Side-chain swaps in an antibody Fv directed at a STAS/SEC14 domain

An isoleucine projecting from a helix marked the centre of the site on the target, a STAS/SEC14 domain-containing protein from Verrucomicrobiaceae. Binding was never measured, and all structures and outcomes described here were computed predictions.

Target sequence: MSATLLDAADGIVTITINGRLSPEDLAAAHASAGAYLREWAGGSLLIHGEHFQGWTREGDWADLAFQTANDDLIRKMAIVGDTRWQDLVVIFTAKRMRPFPIEYFPIGQTDEALAWLKS

Starting antibody Fv: VH: EVQLVQSGAEVKKPGDSLKISCKGSGYTSLFDLVGWVRQKPGKGLEWMGIISINFGIKRYSPSSLGQVSISVDKSISTAYLQWSSLKASDTAMYYCARISLDEESEPRKNAFVYWGQGTLVTVSS VL: QSVLTQPPSVSAAPGQKVTISCSGSNSNFESARFSWYQQLPETAPKLLIYENSNRPSGIPDRFSGSKSGTSATLGITGLQTGDEADYYCGTFDINEFTAVFGTGTKVTVL

The two are predicted to dock like this:
Amino acid sequence: MSATLLDAADGIVTITINGRLSPEDLAAAHASAGAYLREWAGGSLLIHGEHFQGWTREGDWADLAFQTANDDLIRKMAIVGDTRWQDLVVIFTAKRMRPFPIEYFPIGQTDEALAWLKS
Amino acid sequence: EVQLVQSGAEVKKPGDSLKISCKGSGYTSLFDLVGWVRQKPGKGLEWMGIISINFGIKRYSPSSLGQVSISVDKSISTAYLQWSSLKASDTAMYYCARISLDEESEPRKNAFVYWGQGTLVTVSS
Amino acid sequence: QSVLTQPPSVSAAPGQKVTISCSGSNSNFESARFSWYQQLPETAPKLLIYENSNRPSGIPDRFSGSKSGTSATLGITGLQTGDEADYYCGTFDINEFTAVFGTGTKVTVL
């Protein structure tokens, strides 16, 4: 699976992304994350993208309604990954349009990402 | 080869509605962005707004916000620029232009690489 | 309120060099990636330079771009009558999802 929920603790849901991300795998991971966010009445996301290799061409990328529907429950999102992807991730996450901050951290800066999420 | 084909010239009166189109052909990137650029007679290029074809995010320039609507129909790779009530000051050439952020390219062309031929809109009483 | 200001016109004889400045109005342009566009008479703009200094395929190397601080410069060497056009600098800020075009410069070949 290209996206999996790794952990949900201390108000942080952790998702890991490996290889080429598919919209189906992302939707499943978001559904799992959304359940925790609703249970906690809010929380933060940590995305491990150290092994991310891009997006699949197939699948329905146009239907991201789930992410939009849960935006009011998200405090912060931190993404850890290769800096080569950072600009595309800004577009993909619609960072400018979201009601919560999204920050990108280079590989090796997970501690900085966690500190930022807790601040 | 990417091509942007715009709808034909329009002659309108103040108060008319109008919707012009910009159809892309050739390859489409997941990260295609379409911008609308206005050029009034004898004037320079003015960015009006931009929209992501696949992700629905968009931004208007301050002068265009509340004055026009930008939209896409993903199924036919077409972007639109729309007025509910034209003014004489809307007389201009309107270009669509595409930023195509190829996932494989470095450096990515963070610029308007592909341009439509333009749509001349004339609004006169 | 971000503005890119260019000289209204420049001119030179065939074979000579012209430079066109593009001055950013505020410090937000410190991190900007500048592009340059050529608009021949009665035509759509065409990209000449992206990422401050890179030429797309098909653009001859007599067109060059550079950036210093909040400003950019387009150079045209070996000026030809076919270079007579309007030239615009531009930026796209991916984080703010905004674009700016310069005020434009008419190049006249004498």

Antibody residues are labelled HC (heavy chain) or LC (light chain) and numbered sequentially along each chain; unlabelled residues belong to the target. The central isoleucine, Ile91, formed a hydrophobic surface with Leu88, Phe92, Ala94, Met97 and the loop residues Trp55 and Trp61. The starting antibody covered it with nonpolar side chains, while HC Glu104 and LC Glu96 made salt bridges with Arg20 and Arg96, respectively. Each design was made from the best design so far and compared with it.

The first design combined HC Phe31Ser with HC Arg59Tyr and scored far below the starting antibody. In CDR-H1, the phenylalanine had lain against Trp55, Leu88, Ile91 and Phe92, while the CDR-H2 arginine had sat near the similarly charged Arg96. The altered antibody could not be placed reliably on the target. Losing the aromatic ring was a plausible cause, although the swaps were not separated.

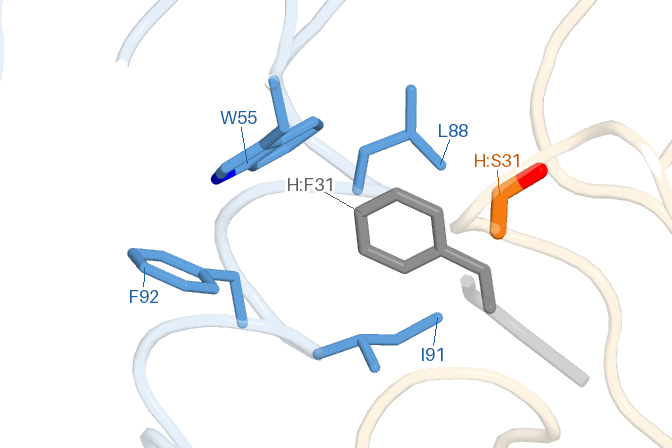
HC Phe31Ser, with the old side chain in gray, the new one in orange, and target Trp55, Leu88, Ile91 and Phe92 in blue. Each close-up shows one of several predicted models, with close polar atoms joined by dashes; a bond that most other predictions lack is treated as absent in the text.

With HC Asn110Tyr, predicted binding was stronger. The CDR-H3 asparagine had made no consistent contact, whereas tyrosine rested against Asp87 and hydrogen-bonded to it. Its longer reach apparently outweighed the loss of HC Glu103's contacts with Trp55 and Leu88, and the swap was carried forward.

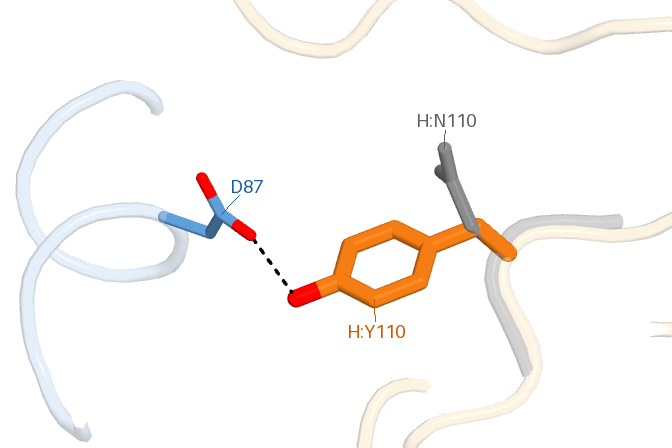
HC Asn110Tyr beside target Asp87.

HC Phe31Lys made the modelled interaction much weaker. Lysine kept the contact with Leu88 and reached Trp85, but gave up Trp55 and Ile91. The antibody shifted, and HC Ile57 left Ala94 and Met97 for Leu64. A flexible, charged chain was probably a poor substitute for a ring in these hydrophobic surroundings.

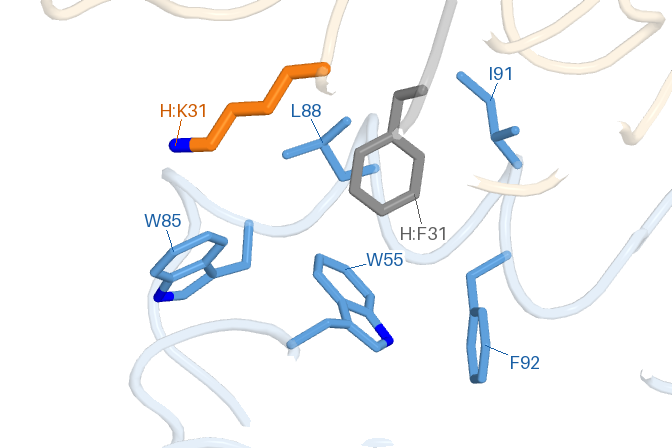
HC Phe31Lys among target Trp55, Trp85, Leu88, Ile91 and Phe92.

HC Ser52Tyr, in CDR-H2, reduced predicted binding. Serine had only grazed Ile91 and tyrosine packed against it, but HC Ile57 lost Ala94. The added bulk may have disturbed the fit of the surrounding loop.

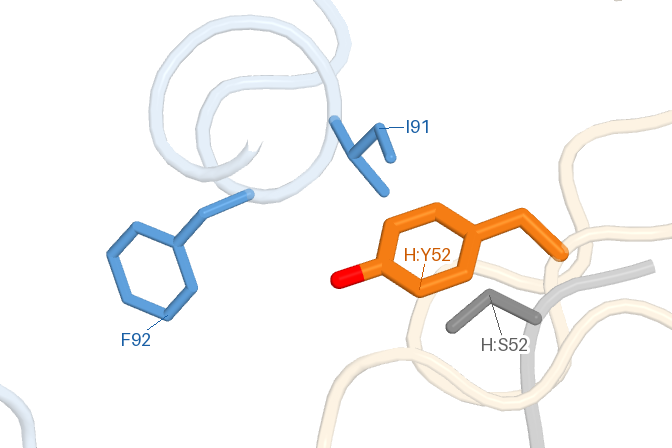
HC Ser52Tyr near target Ile91 and Phe92.

A design pairing LC Ala32Gly with LC Ile94Val scored above the best design so far, and both swaps were kept. The CDR-L1 position made no lasting contact as alanine or glycine, and in CDR-L3 valine met Asp87 and Ile91 as isoleucine had. HC Glu103 regained Trp55 and Leu88, suggesting an indirect benefit that could not be assigned to either swap.

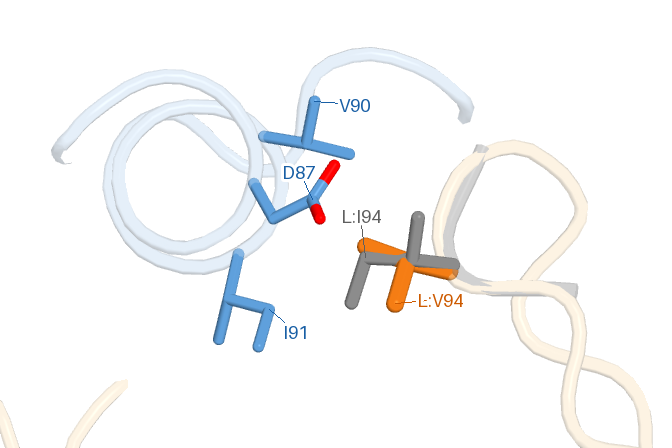
LC Ile94Val with target Asp87, Val90 and Ile91.

HC Asn54Ser left predicted binding essentially unchanged and was not retained. Both small polar residues merely brushed Trp61 and Ala62 from CDR-H2, and the loss of a contact between HC Arg59 and Arg96 had no evident cost.

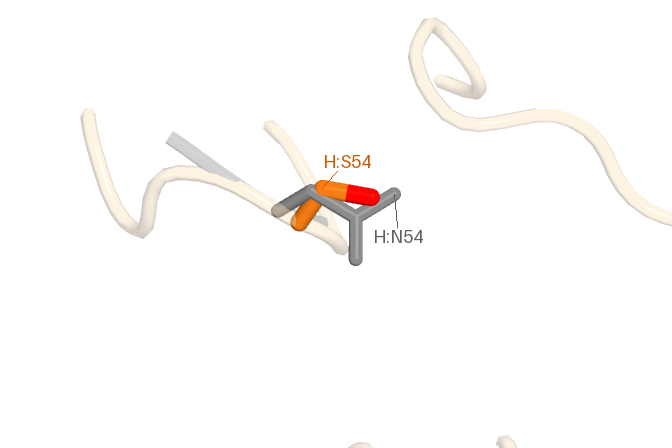
HC Asn54Ser, with no target residue near enough to be drawn.

After HC Arg108Gly and LC Glu96Asp, predicted binding was far weaker. Despite the like charges, the CDR-H3 arginine had hydrogen-bonded to the backbone of Arg84, and it had also leaned on Leu88; glycine did neither. HC Leu101 moved from Leu88 to Ile91. The aspartate turned a marginal contact with Arg96 into a salt bridge, which was seemingly too little to compensate.

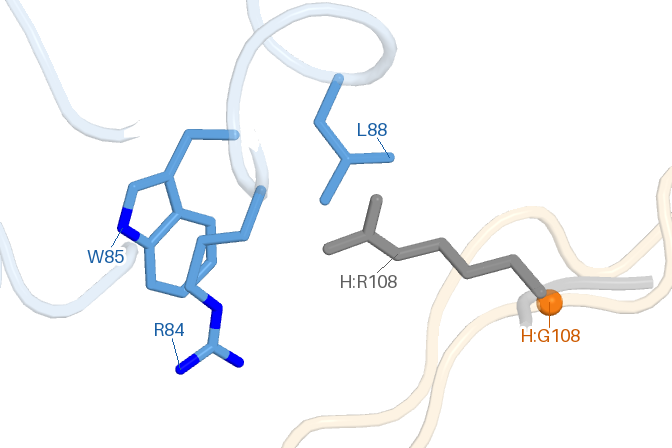
HC Arg108Gly beside target Arg84, Trp85 and Leu88.

HC Phe31His together with HC Glu106Pro strengthened the modelled interaction, and this became the best design so far. Histidine held Trp55 and Leu88, though not Ile91 or Phe92, and the CDR-H3 proline gave up a faint contact with Arg84. Elsewhere, HC Ile57 gained Phe92, HC Glu103 gained Trp85 and LC Phe97 gained Ile91, while the losses included a salt bridge from HC Glu104 to Arg84. A smaller ring may have let its neighbours settle, or proline may have stiffened its loop; neither swap was tested alone.

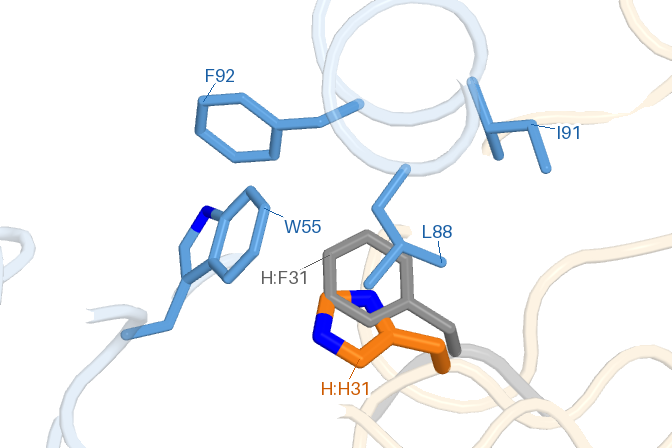
HC Phe31His among target Trp55, Leu88, Ile91 and Phe92.

The design carrying HC Leu33Phe and HC Arg108Pro was far inferior by the score. Phenylalanine contacted Ile91 as leucine had, but proline lost the arginine's hold on Leu88 and the Arg84 backbone, and the antibody changed position. This again suggested a role for the long arginine side chain, although crowding by the new ring could have contributed.

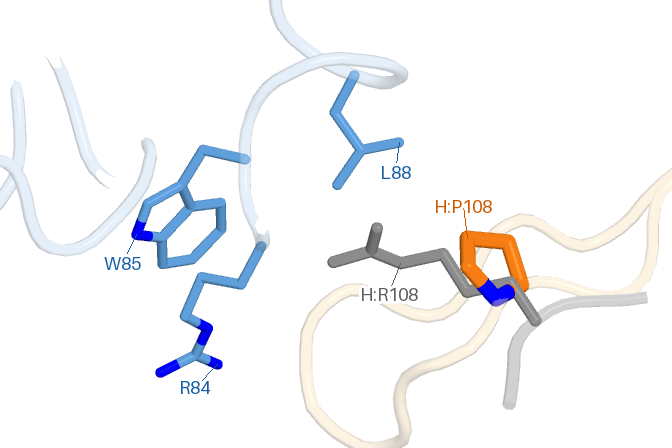
HC Arg108Pro near target Arg84, Trp85 and Leu88.

HC His31Ala with HC Ile57Asn greatly reduced predicted binding. Alanine lost Trp55 and scarcely reached Leu88. In CDR-H2, asparagine kept Ala94 and added a hydrogen bond to the Ile91 backbone, but let go of Phe92 and Met97. The new polar bond probably could not replace the packing lost across the two positions.

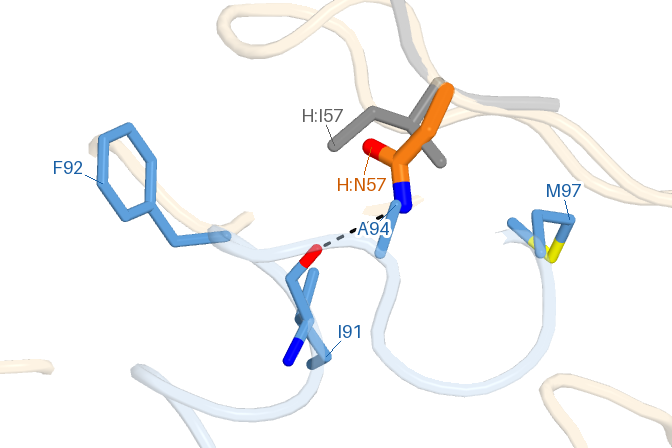
HC Ile57Asn with target Ile91, Phe92, Ala94 and Met97.

When HC Leu30Asn was combined with HC Asn54Leu, the modelled interaction became much weaker. The CDR-H1 position traded its packing against Trp55 and Trp61 for a hydrogen bond to Arg57. The new CDR-H2 leucine took up both tryptophans, while HC Ile57 lost Ala94. Covering the same rings from another loop was apparently not equivalent.

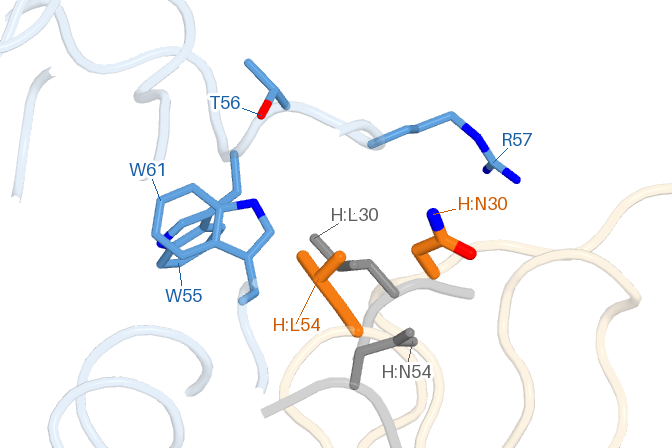
HC Leu30Asn and HC Asn54Leu near target Trp55, Thr56, Arg57 and Trp61.

HC Val113Phe plus LC Asn95Ile scored about level with the best design so far, which stayed in place. The CDR-H3 position had no stable contact before or after. In CDR-L3, isoleucine lay against Arg96, where asparagine had only skimmed Val90 and Arg96, but neither this nor the contacts gained elsewhere brought a net benefit.

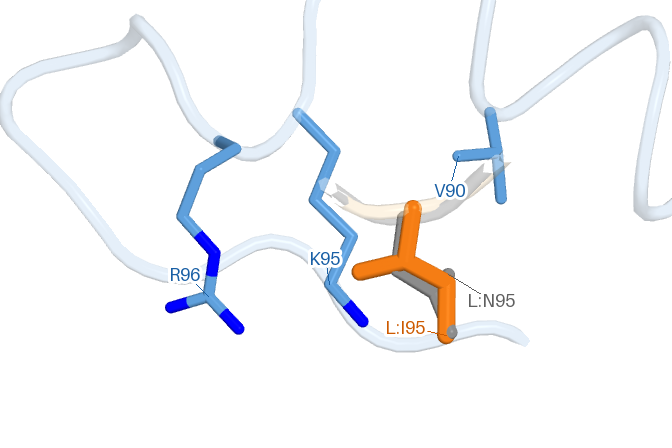
LC Asn95Ile beside target Val90, Lys95 and Arg96.

With LC Phe97Tyr, predicted binding was weaker. Both rings contacted Ile91 and Met97, so their packing did not explain the result. The hydroxyl may have been unwelcome among nonpolar groups, and HC Arg108 also came close to the positive charge of Arg84.

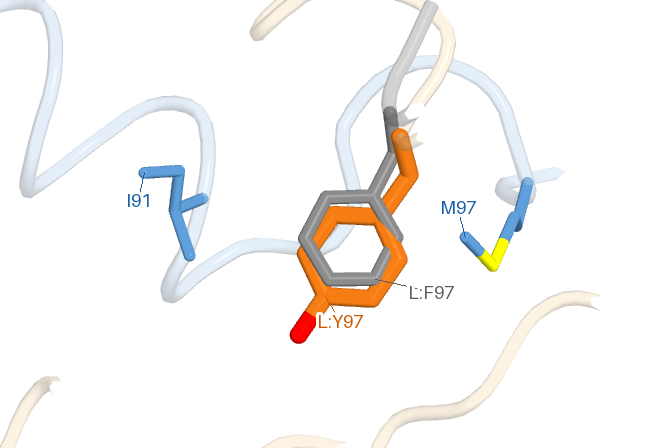
LC Phe97Tyr with target Ile91 and Met97.

The pair HC Glu104Ile and LC Val94Gly scored below the best design so far. The CDR-H3 swap exchanged a glancing contact with Arg20 for one with Arg84. Valine had covered Asp87, Val90 and Ile91, whereas glycine hardly met the latter two. Thinner packing on the helix was a likely cost, despite a new salt bridge between HC Arg108 and Asp87.

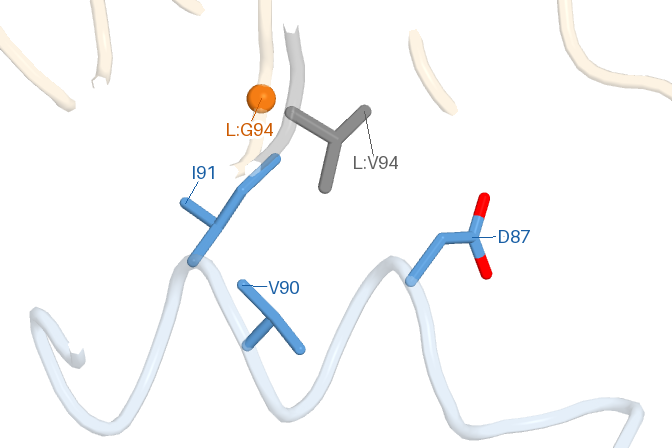
LC Val94Gly near target Asp87, Val90 and Ile91.

HC Asn54Asp and HC Ile57Gln together left predicted binding far weaker. Aspartate stayed at the fringe of Trp61 and Ala62, while glutamine contacted Ile91 and Ala94 but abandoned Phe92 and Met97. HC Leu30 also lost Trp55, HC Glu103 its salt bridge with Arg20, and HC Arg108 its hydrogen bond to Arg84. A polar replacement for the isoleucine again seemed unsuitable, though the added charge could have shared the blame.

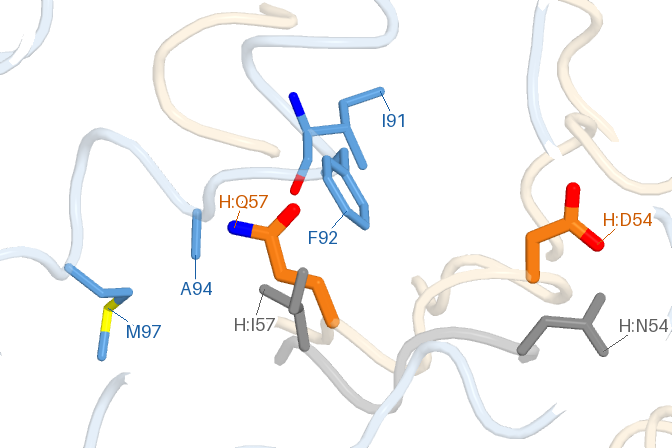
HC Ile57Gln and HC Asn54Asp with target Ile91, Phe92, Ala94 and Met97.

HC Leu30Glu was inferior by the score. Leucine had nestled against Trp55 and Trp61, but glutamate made only light contact with Trp55 and Arg57, and HC Ile57 lost Phe92. Made alone, this swap supported the inference that the tryptophans favored a nonpolar partner here.

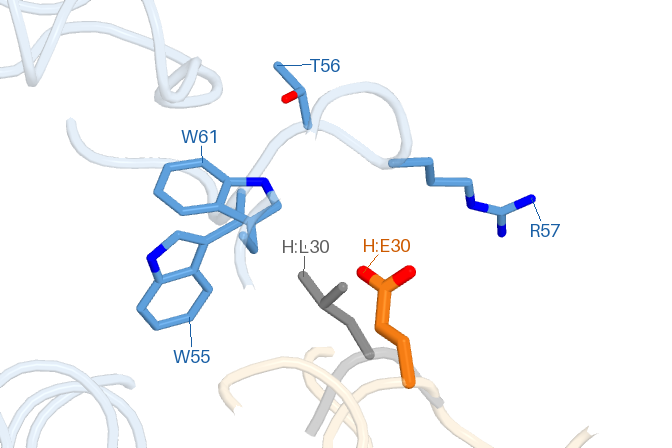
HC Leu30Glu beside target Trp55, Thr56, Arg57 and Trp61.

The best design overall carried HC Phe31His, HC Glu106Pro, HC Asn110Tyr, LC Ala32Gly and LC Ile94Val. Its predicted binding was far stronger than that of the starting antibody, and its interface was modelled with confidence.

Final sequence: VH: EVQLVQSGAEVKKPGDSLKISCKGSGYTSLHDLVGWVRQKPGKGLEWMGIISINFGIKRYSPSSLGQVSISVDKSISTAYLQWSSLKASDTAMYYCARISLDEESPPRKYAFVYWGQGTLVTVSS VL: QSVLTQPPSVSAAPGQKVTISCSGSNSNFESGRFSWYQQLPETAPKLLIYENSNRPSGIPDRFSGSKSGTSATLGITGLQTGDEADYYCGTFDVNEFTAVFGTGTKVTVL

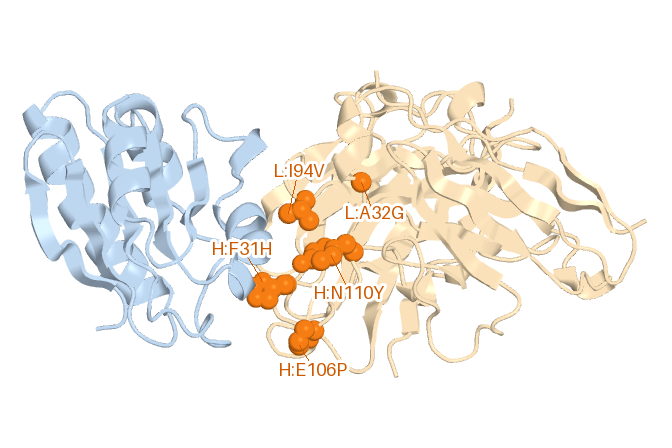
The whole final complex, with the target in pale blue, the antibody in pale orange and the side chains that differ from the start as orange spheres.

Taken together, the predictions favored nonpolar side chains across the hydrophobic surface: HC Leu30 on Trp55 and Trp61, HC Phe55 on Trp61 and Phe92, HC Ile57 on Phe92, Ala94 and Met97, and HC Leu33, LC Val94 and LC Phe97 around Ile91. They also favored a ring, histidine or phenylalanine, at HC position 31 against Trp55 and Leu88. Around this core, the preferred design used long side chains to reach polar partners, with HC Tyr110 bonded to Asp87, HC Arg108 to the Arg84 backbone, HC Glu103 to Arg20 and LC Glu96 to Arg96. Single swaps argued against glutamate at HC position 30, lysine at HC position 31, and tyrosine at HC position 52 or LC position 97. Paired swaps argued, less directly, against removing HC Arg108, stripping the side chain from LC Val94, or trading the packing of HC Ile57 for a polar group.